The binder, a nanobody, covered a largely helical face of a DUF6455 family protein from Paracoccaceae. This surface combined exposed hydrophobic side chains with basic and acidic ones, and ran into an acidic loop.

Target sequence: MTHPLGDIRHHFMLSQSMAKVIGADLAHAVHEGRLSQQDWSDAVTRCRGCDWAQACEDWLVAQGEADAAAPATCANAALFRRLAS

Starting nanobody: QVQLVESGGSLVQPGGSLRLSCAASGRIDDDYIMGWFRQAPGKEREFVAAIFWAFGRANYADSAKGRFTLSRDNTKNTVYLQMNSLKPDDTAVYYCAAAELSYRIRNYERYKYWGQGTQVTVSS

Folding the sequences together gives this model.
């Protein structure tokens, strides 16, 4: 059985908010050539295929005091780890 | 530029309730966070609550959990802080604040836009 893709606007906001909350500077990554438009489109599509979206939102809104890293359950955890280095 | 205007500060008795409002001068983008800090005399500005505009979900300081509720009206670009079970320790100037979402959102240094404050006094 295929997992239906989540709403594109919602998952765009989840992906963007994750980057912001963990301090991954997407604009800087684009400027350095470490992130293309295709890379970002692929990341949003991966997020749309993720079962964890409701828990992801809960996790995001709970962050506030300490530095955070993308949790391992994030479909884009590997991408965000690479952008943070 | 975003301009923020607070209202609703008043004198209330302990145990009372009060609702603060903060209106933004223009549309708040989905990648924003907007909320409240407070400052009592002789103390530093303290995080109270902030709402993720994209999700309509709020992060609360421990001192606010269970007593305060932050909500928004997206069509009016306004947030509301409903404060219940007020205590004398809640006496402060309450400041509305907003910024693009970033990390460490309980840190007041992350916030770019500020209102002028509204006084809340909890006293017999």
């Amino acid at each position: 059985m295929t997992h239906p893709l989540g709403d594109i606007r919602h998952h765009f906001m989840l992906s963007q908010s994750m980057a912001k909350v963990i301090g991954a500077d997407l604009a800087h990554a684009v400027h350095e050539g470490r992130l293309s438009q295709q890379d970002w489109s692929d990341a949003v599509t991966r997020c749309r295929g993720c079962d964890w979206a409701q828990a992801c939102e809960d996790w995001l809104v709970a962050q506030g005091e300490a530095d955070a890293a993308a949790p391992a359950t994030c479909a884009n955890a590997a991408l965000f780890r690479r952008l943070a280095s | 530029q975003v301009q923020l205007v607070e209202s609703g500060g008043s004198l209330v008795q302990p145990g009372g309730s009060l609702r603060l409002s903060c209106a933004a001068s223009g549309r708040i983008d989905d990648d924003y966070i907007m909320g409240w800090f407070r400052q009592a005399p002789g103390k530093e500005r303290e995080f109270v609550a902030a709402i993720f505009w994209a999700f309509g979900r709020a992060n609360y300081a421990d001192s606010a959990k269970g007593r305060f509720t932050l909500s928004r009206d997206n069509t009016k670009n306004t947030v509301y802080l409903q404060m219940n079970s007020l205590k004398p320790d809640d006496t402060a100037v309450y400041y509305c604040a907003a910024a693009e979402l970033s990390y460490r959102i309980r840190n007041y240094e992350r916030y770019k836009y500020w209102g002028q404050g509204t006084q809340v006094t909890v006293s017999s």

Numbering ran sequentially along each chain rather than by an antibody scheme. All structures and binding effects were computed from models of the complex, not measured. Every mutation was in the nanobody, and each variant was compared with its parent, the best design up to that point.

## Variant 1: R57H + R104T

R57 in CDR2 formed salt bridges with target E57 and D58 and lay against V61, while R104 in CDR3 paired with target D67. Predicted affinity fell sharply, and the variant could not be placed reliably. Both replacements were shorter and largely uncharged, so the loss of pairing with acidic residues was a likely cause.

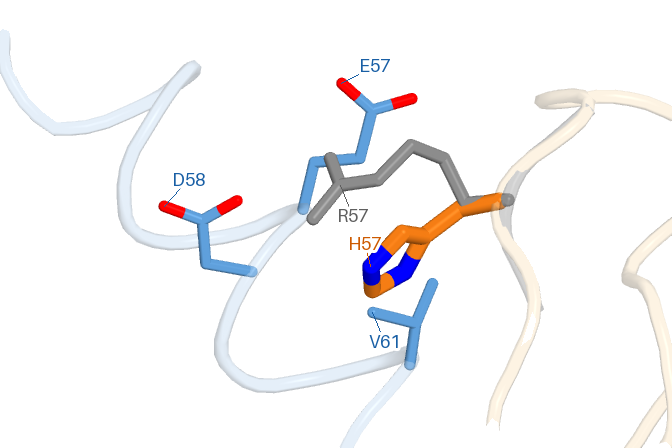
R57H on the parent's pose near target E57, D58 and V61, with the old side chain gray, the new one orange and target residues blue. Here and below, any dashes link polar atoms that lie close in one sampled model; the discussion ignores those that don't recur across predictions.

## Variant 2: N59H + I105V

N59 hydrogen-bonded to the target backbone at V61 and Q63, and the main chain of I105 bonded to that of target G64. This was a much poorer predicted binder. The pose shifted: H59 bonded to target E57 instead, and V105 only grazed V61. Losing these backbone bonds probably loosened the hold on the target loop.

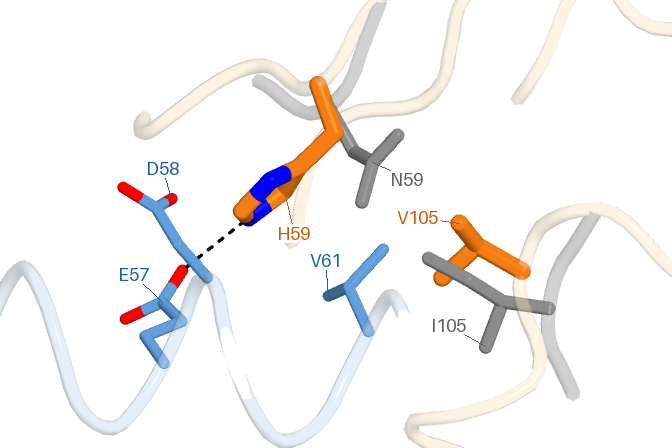
N59H + I105V near target E57, D58 and V61, with the parent laid onto the new pose.

## Variant 3: F52V + R106N

F52 rested on target L60 and V61. R106 lay along the target loop, with a main-chain bond to G64 and a salt bridge to E65. The predicted effect was strongly negative, and no dependable pose emerged. Valine may have been too small to cover the hydrophobic pair, and asparagine had no charge to offer E65.

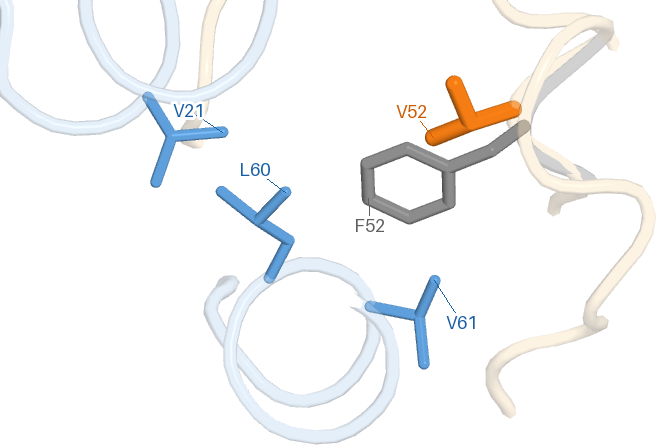
F52V on the parent's pose, with target V21, L60 and V61.

## Variant 4: D31S + R104T

D31 in CDR1 paired with target K20, and R104 with target D67. The variant ranked far worse, with its position on the target uncertain. Short hydroxyl side chains could replace neither salt bridge, although the pair did not reveal which loss mattered more.

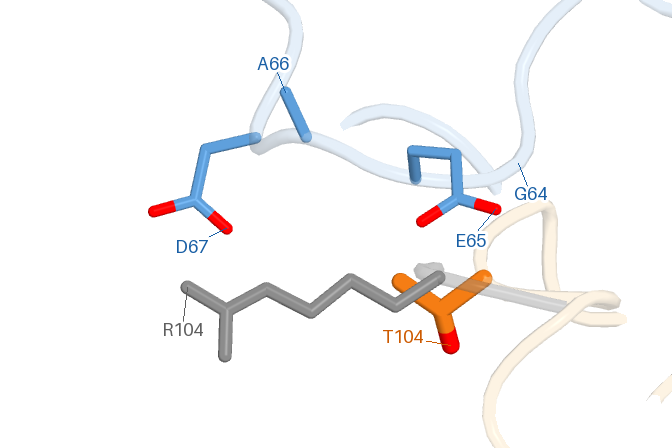
R104T on the parent's pose, beside target G64, E65, A66 and D67.

## Variant 5: F52L + S102N

F52 covered target L60 and V61, whereas S102 only brushed target K20 and V21. Predicted affinity was much lower, and the modelled complex was unreliable. Leucine kept the hydrophobic character but not the flat ring, so shape may have mattered at 52. The larger residue at 102 could also have contributed.

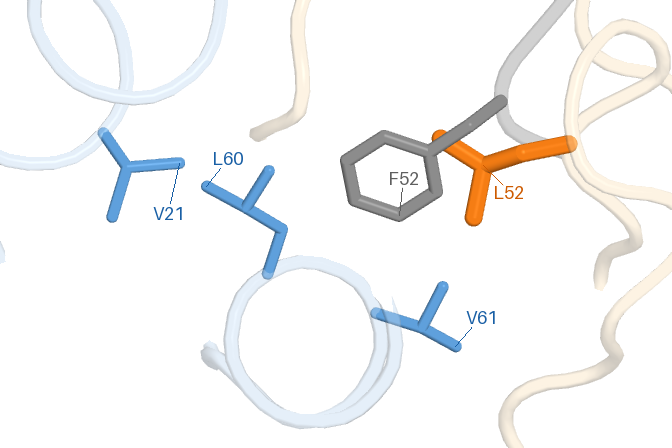
F52L with target V21, L60 and V61.

## Variant 6: L101G + R106N

L101 in CDR3 sat against target S17, K20 and V21, and R106 engaged target G64 and E65. Predicted affinity dropped steeply, with no trustworthy pose. Glycine removed a nonpolar side chain and may have made CDR3 more flexible, while the charge facing E65 was also lost.

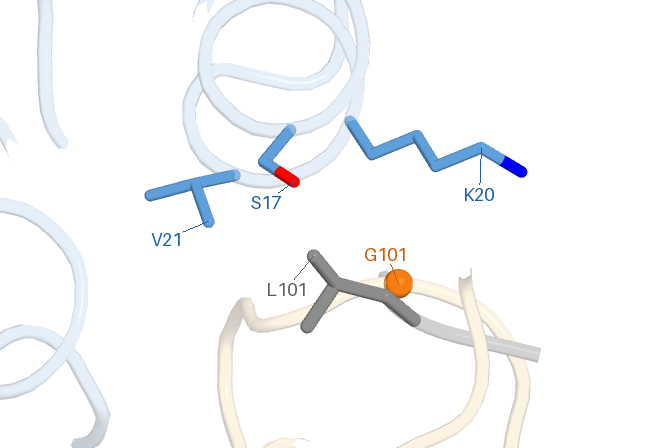
L101G on the parent's pose, against target S17, K20 and V21.

## Variant 7: L101A + R106S

The same positions changed again: L101, on target S17, K20 and V21, and R106, on the target loop. This variant also ranked far worse and found no well-defined placement. Alanine is less flexible than glycine, so looseness alone seemed an insufficient explanation. Lost packing, lost charge or both were more likely.

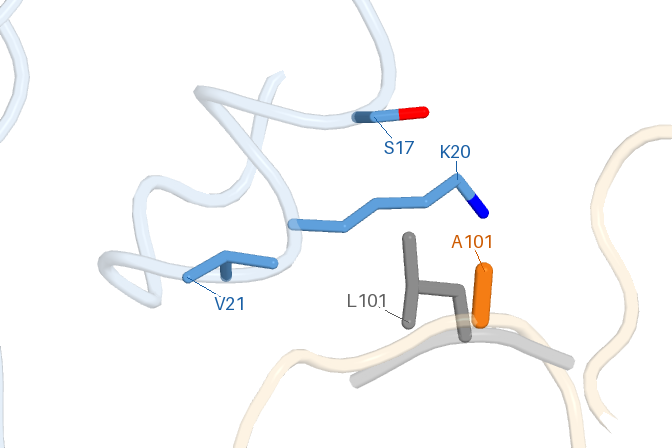
L101A on the parent's pose, facing target S17, K20 and V21.

## Variant 8: F55Y + L101G

F55 in CDR2 nestled among target H10, M13, L14, S17, E57 and L60, while L101 covered target S17, K20 and V21. The result was a far poorer predicted binder with a shifted pose. Y55 hydrogen-bonded to target E57 and kept H10 and M13, but left L14, S17 and L60. G101 made only glancing contact. The new polar bond apparently did not repay the lost packing.

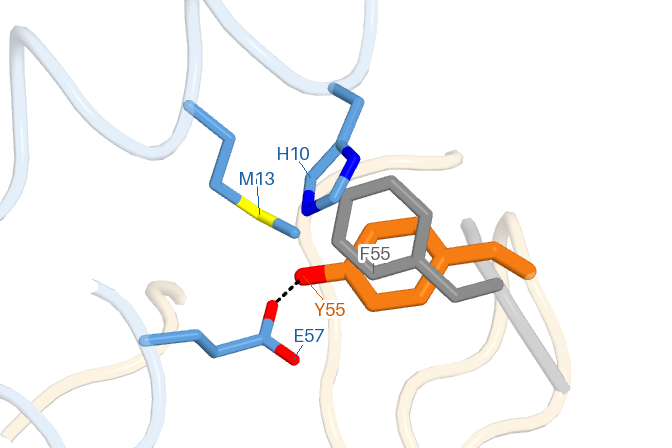
F55Y with target H10, M13 and E57, the parent laid onto the new pose.

## Variant 9: F52E + N59T

F52 lay on target L60 and V61, and N59 bonded to the target backbone nearby. The predicted effect was large and negative, and the binding mode was unresolved. A carboxylate was probably ill suited to a hydrophobic patch near acidic residues, and threonine may have fallen short of the backbone.

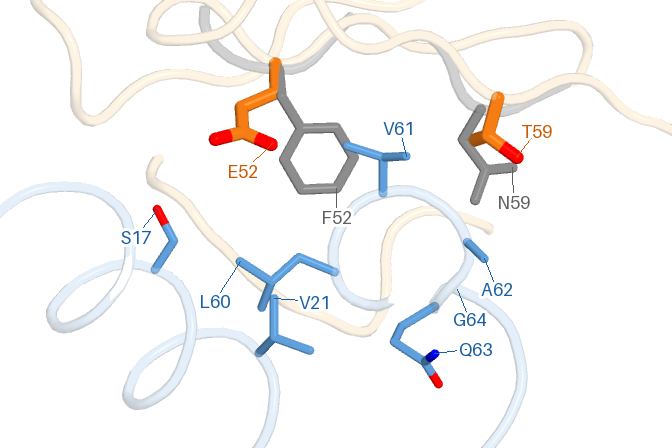
F52E + N59T on the parent's pose, with target S17, V21 and L60 through G64.

## Variant 10: F55Y + R104Y

F55 occupied the site around target L14 and L60, and R104 paired with target D67. Predicted affinity was far lower, and the nanobody took a different pose. Y55 packed only against target H10, while Y104 lay on target G64 and E65. Tyrosine at 55 had again left the hydrophobic residues, suggesting that its hydroxyl fitted poorly there, though the lost salt bridge offered another explanation.

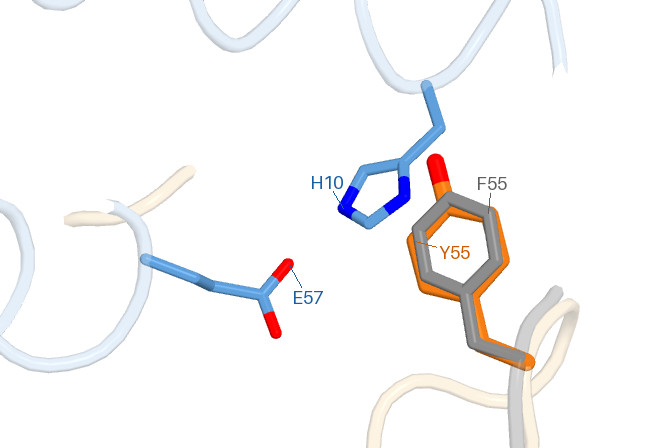
F55Y beside target H10 and E57, with the parent laid onto the new pose.

## Variant 11: F55H + R104K

F55 again started among target H10, L14, L60 and their neighbors, with R104 facing target D67. The variant ranked much worse and bound the modelled target in another pose. H55 touched target H10 and bonded to E57, and K104 paired with target E65 instead of D67. Keeping a ring and a positive charge was not enough, perhaps because the polar ring favored E57 over the hydrophobic site.

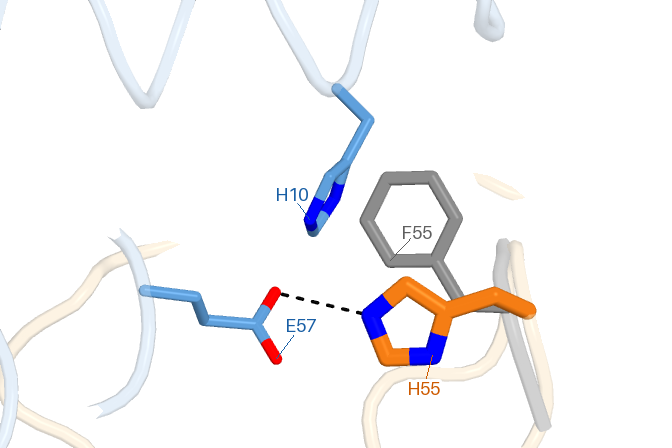
H55, from F55H, near target H10 and E57, with the parent laid onto the new pose.

## Variant 12: D30E + S102E

D30 in CDR1 paired with target R9 and touched M13, while S102 skimmed target K20 and V21. Predicted affinity fell a long way, and the pose could not be established. D30E kept the charge, so its extra length or the added acid at 102 may have been responsible.

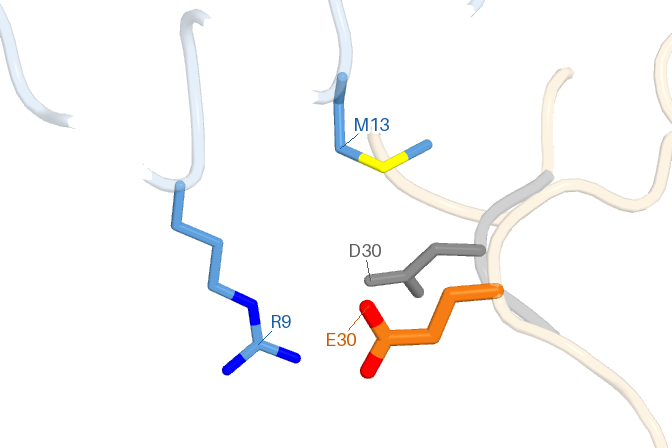
D30E on the parent's pose, with target R9 and M13.

## Variant 13: A54Y + F55I

A54 touched only target M13, next to F55 in its broad site between the target helices. Predicted affinity rose, and this variant became the parent. Y54 packed against target H10 and M13 and hydrogen-bonded to H10, while I55 settled on target E57, L60 and V61. Nanobody R57 lost its salt bridge to target E57. Tyrosine plausibly took over the H10 side while isoleucine kept 55 nonpolar, but neither mutation was tested alone.

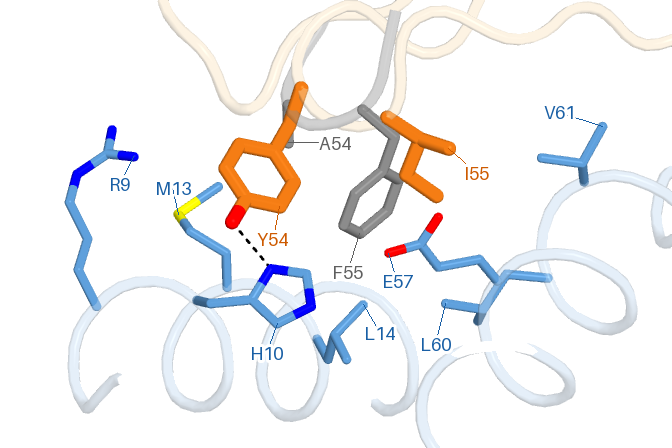
A54Y + F55I among target R9, H10, M13, L14, E57, L60 and V61.

## Variant 14: R57N + R104S

In the new parent, R57 paired with target D58 and lay on V61, and R104 still met target D67. The predicted effect was heavily negative, with no credible pose. As in variant 1, removing both arginines probably left the target's acidic residues without partners.

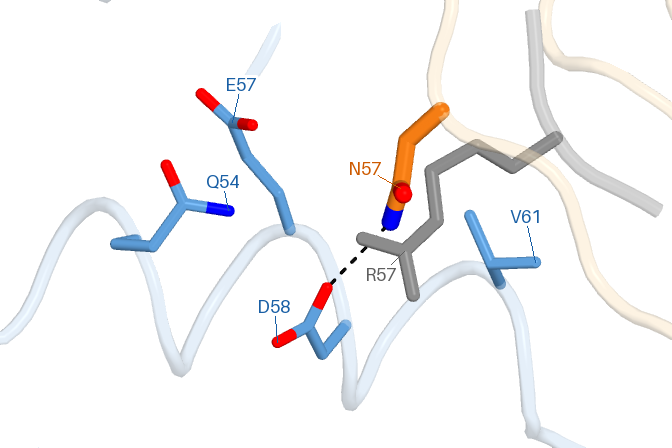
R57N near target Q54, E57, D58 and V61.

## Variant 15: I55F + Y103K

I55 contacted target E57, L60 and V61. Y103 touched target V21 and G23 and made a main-chain bond to K20. This was a better predicted binder and replaced the parent, with Y54 carried along. The restored F55 reached target H10, L14, S17, E57 and L60, and nanobody R57 regained its salt bridge to target E57. K103 kept only the main-chain bond. Fuller packing at 55 was a plausible reason, though lysine's charge may also have helped.

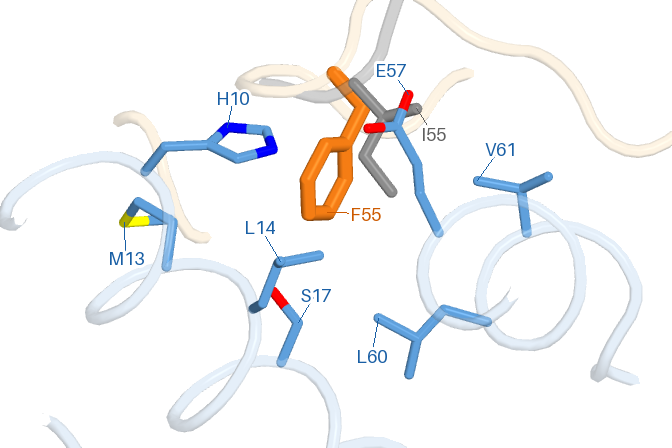
I55F among target H10, M13, L14, S17, E57, L60 and V61.

## Variant 16: D30E + Y54Q

D30 paired with target R9 and touched M13, and Y54 engaged target H10 and M13. Predicted affinity was much lower. E30 lost the salt bridge and scarcely reached M13. Q54 stayed on M13 but bonded to target S17 instead of H10, and nanobody F55 also left H10. The interface seemed to have loosened at this end, where aspartate's length and tyrosine's ring may both have mattered.

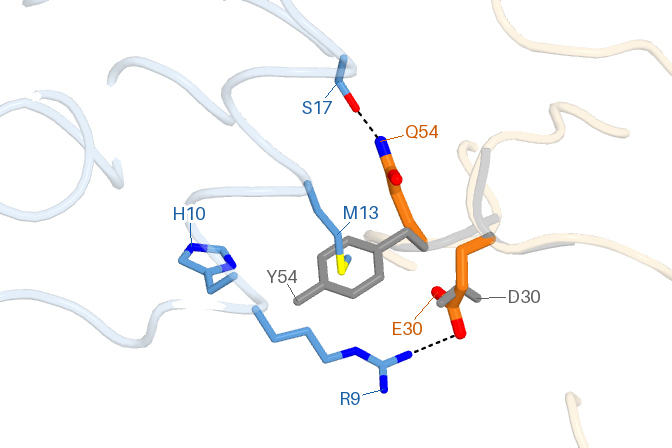
D30E + Y54Q with target R9, H10, M13 and S17.

## Variant 17: L101I + S102D

L101 lay across target S17, K20 and V21, and S102 was at the fringe of the latter two. The variant ranked worse. I101 retained only K20, D102 stayed marginal, and nanobody F52 lost target L60. A new salt bridge from nanobody E100 to target K20 did not compensate. Branching closer to the backbone probably kept isoleucine from covering the patch as leucine did.

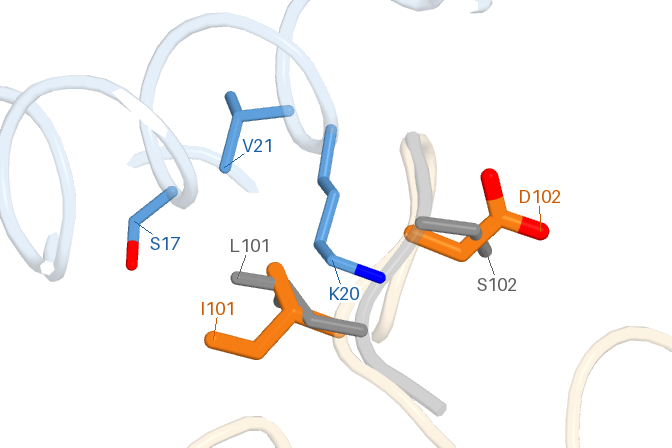
L101I + S102D against target S17, K20 and V21.

## Variant 18: N59Y + R106I

N59 bonded to the target backbone at V61, A62 and Q63, and R106 held target G64 and E65. Predicted affinity fell. Y59 lay against target A62, Q63 and G64 without those hydrogen bonds. I106 kept the main-chain bond to G64 but lost the E65 salt bridge, although nanobody K103 gained one to target D67. Nonpolar contact appeared to be a poor trade for polar bonds on this loop.

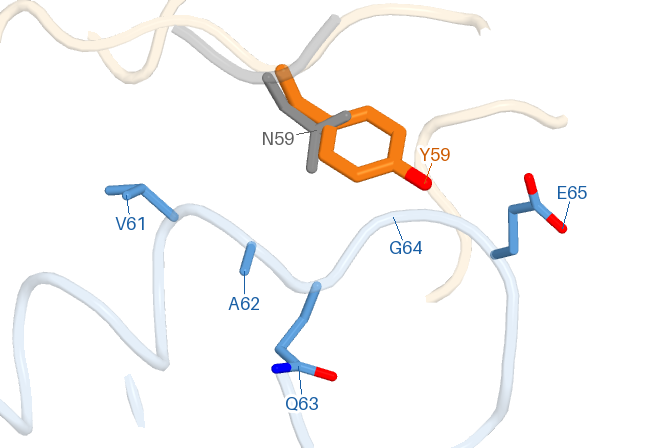
N59Y beside target V61, A62, Q63, G64 and E65.

## What the predictions favored

The best design was variant 15, which differed from the start by A54Y + Y103K. It ranked far better than the starting nanobody, and its predicted interface was confident.

Final nanobody: QVQLVESGGSLVQPGGSLRLSCAASGRIDDDYIMGWFRQAPGKEREFVAAIFWYFGRANYADSAKGRFTLSRDNTKNTVYLQMNSLKPDDTAVYYCAAAELSKRIRNYERYKYWGQGTQVTVSS

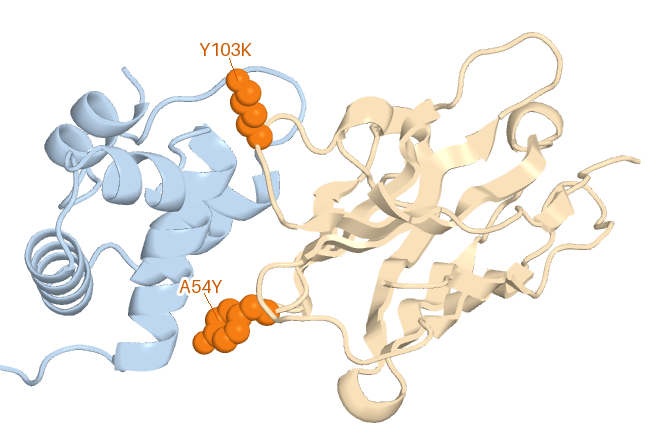
The final complex, with the target pale blue, the nanobody pale orange and the side chains that differ from the start as orange spheres.

Because mutations always came in pairs, preferences at single positions remained inferences. The predictions favored a nonpolar center, with nanobody F52 on target L60 and V61, F55 reaching L14 and L60, and L101 on S17, K20 and V21. Position 55 also accepted isoleucine beside Y54, whose ring and hydroxyl suited target H10 and M13.

Around this center, they favored complementary charges: nanobody D30 and D31 facing target R9 and K20, and R57, R104 and R106 facing target E57 and D58, D67, and E65 respectively. Nanobody N59 suited the exposed target backbone, while 103, 105 and 106 supplied main-chain bonds, and 103 did not need an aromatic ring.

The changes to avoid, by these predictions, were smaller or charged residues at 52, polar rings at 55, shorter or differently branched residues at 101, and anything larger than serine at 102. Replacing N59 or the interface arginines, or lengthening D30, was also disfavored, even when the charge was kept.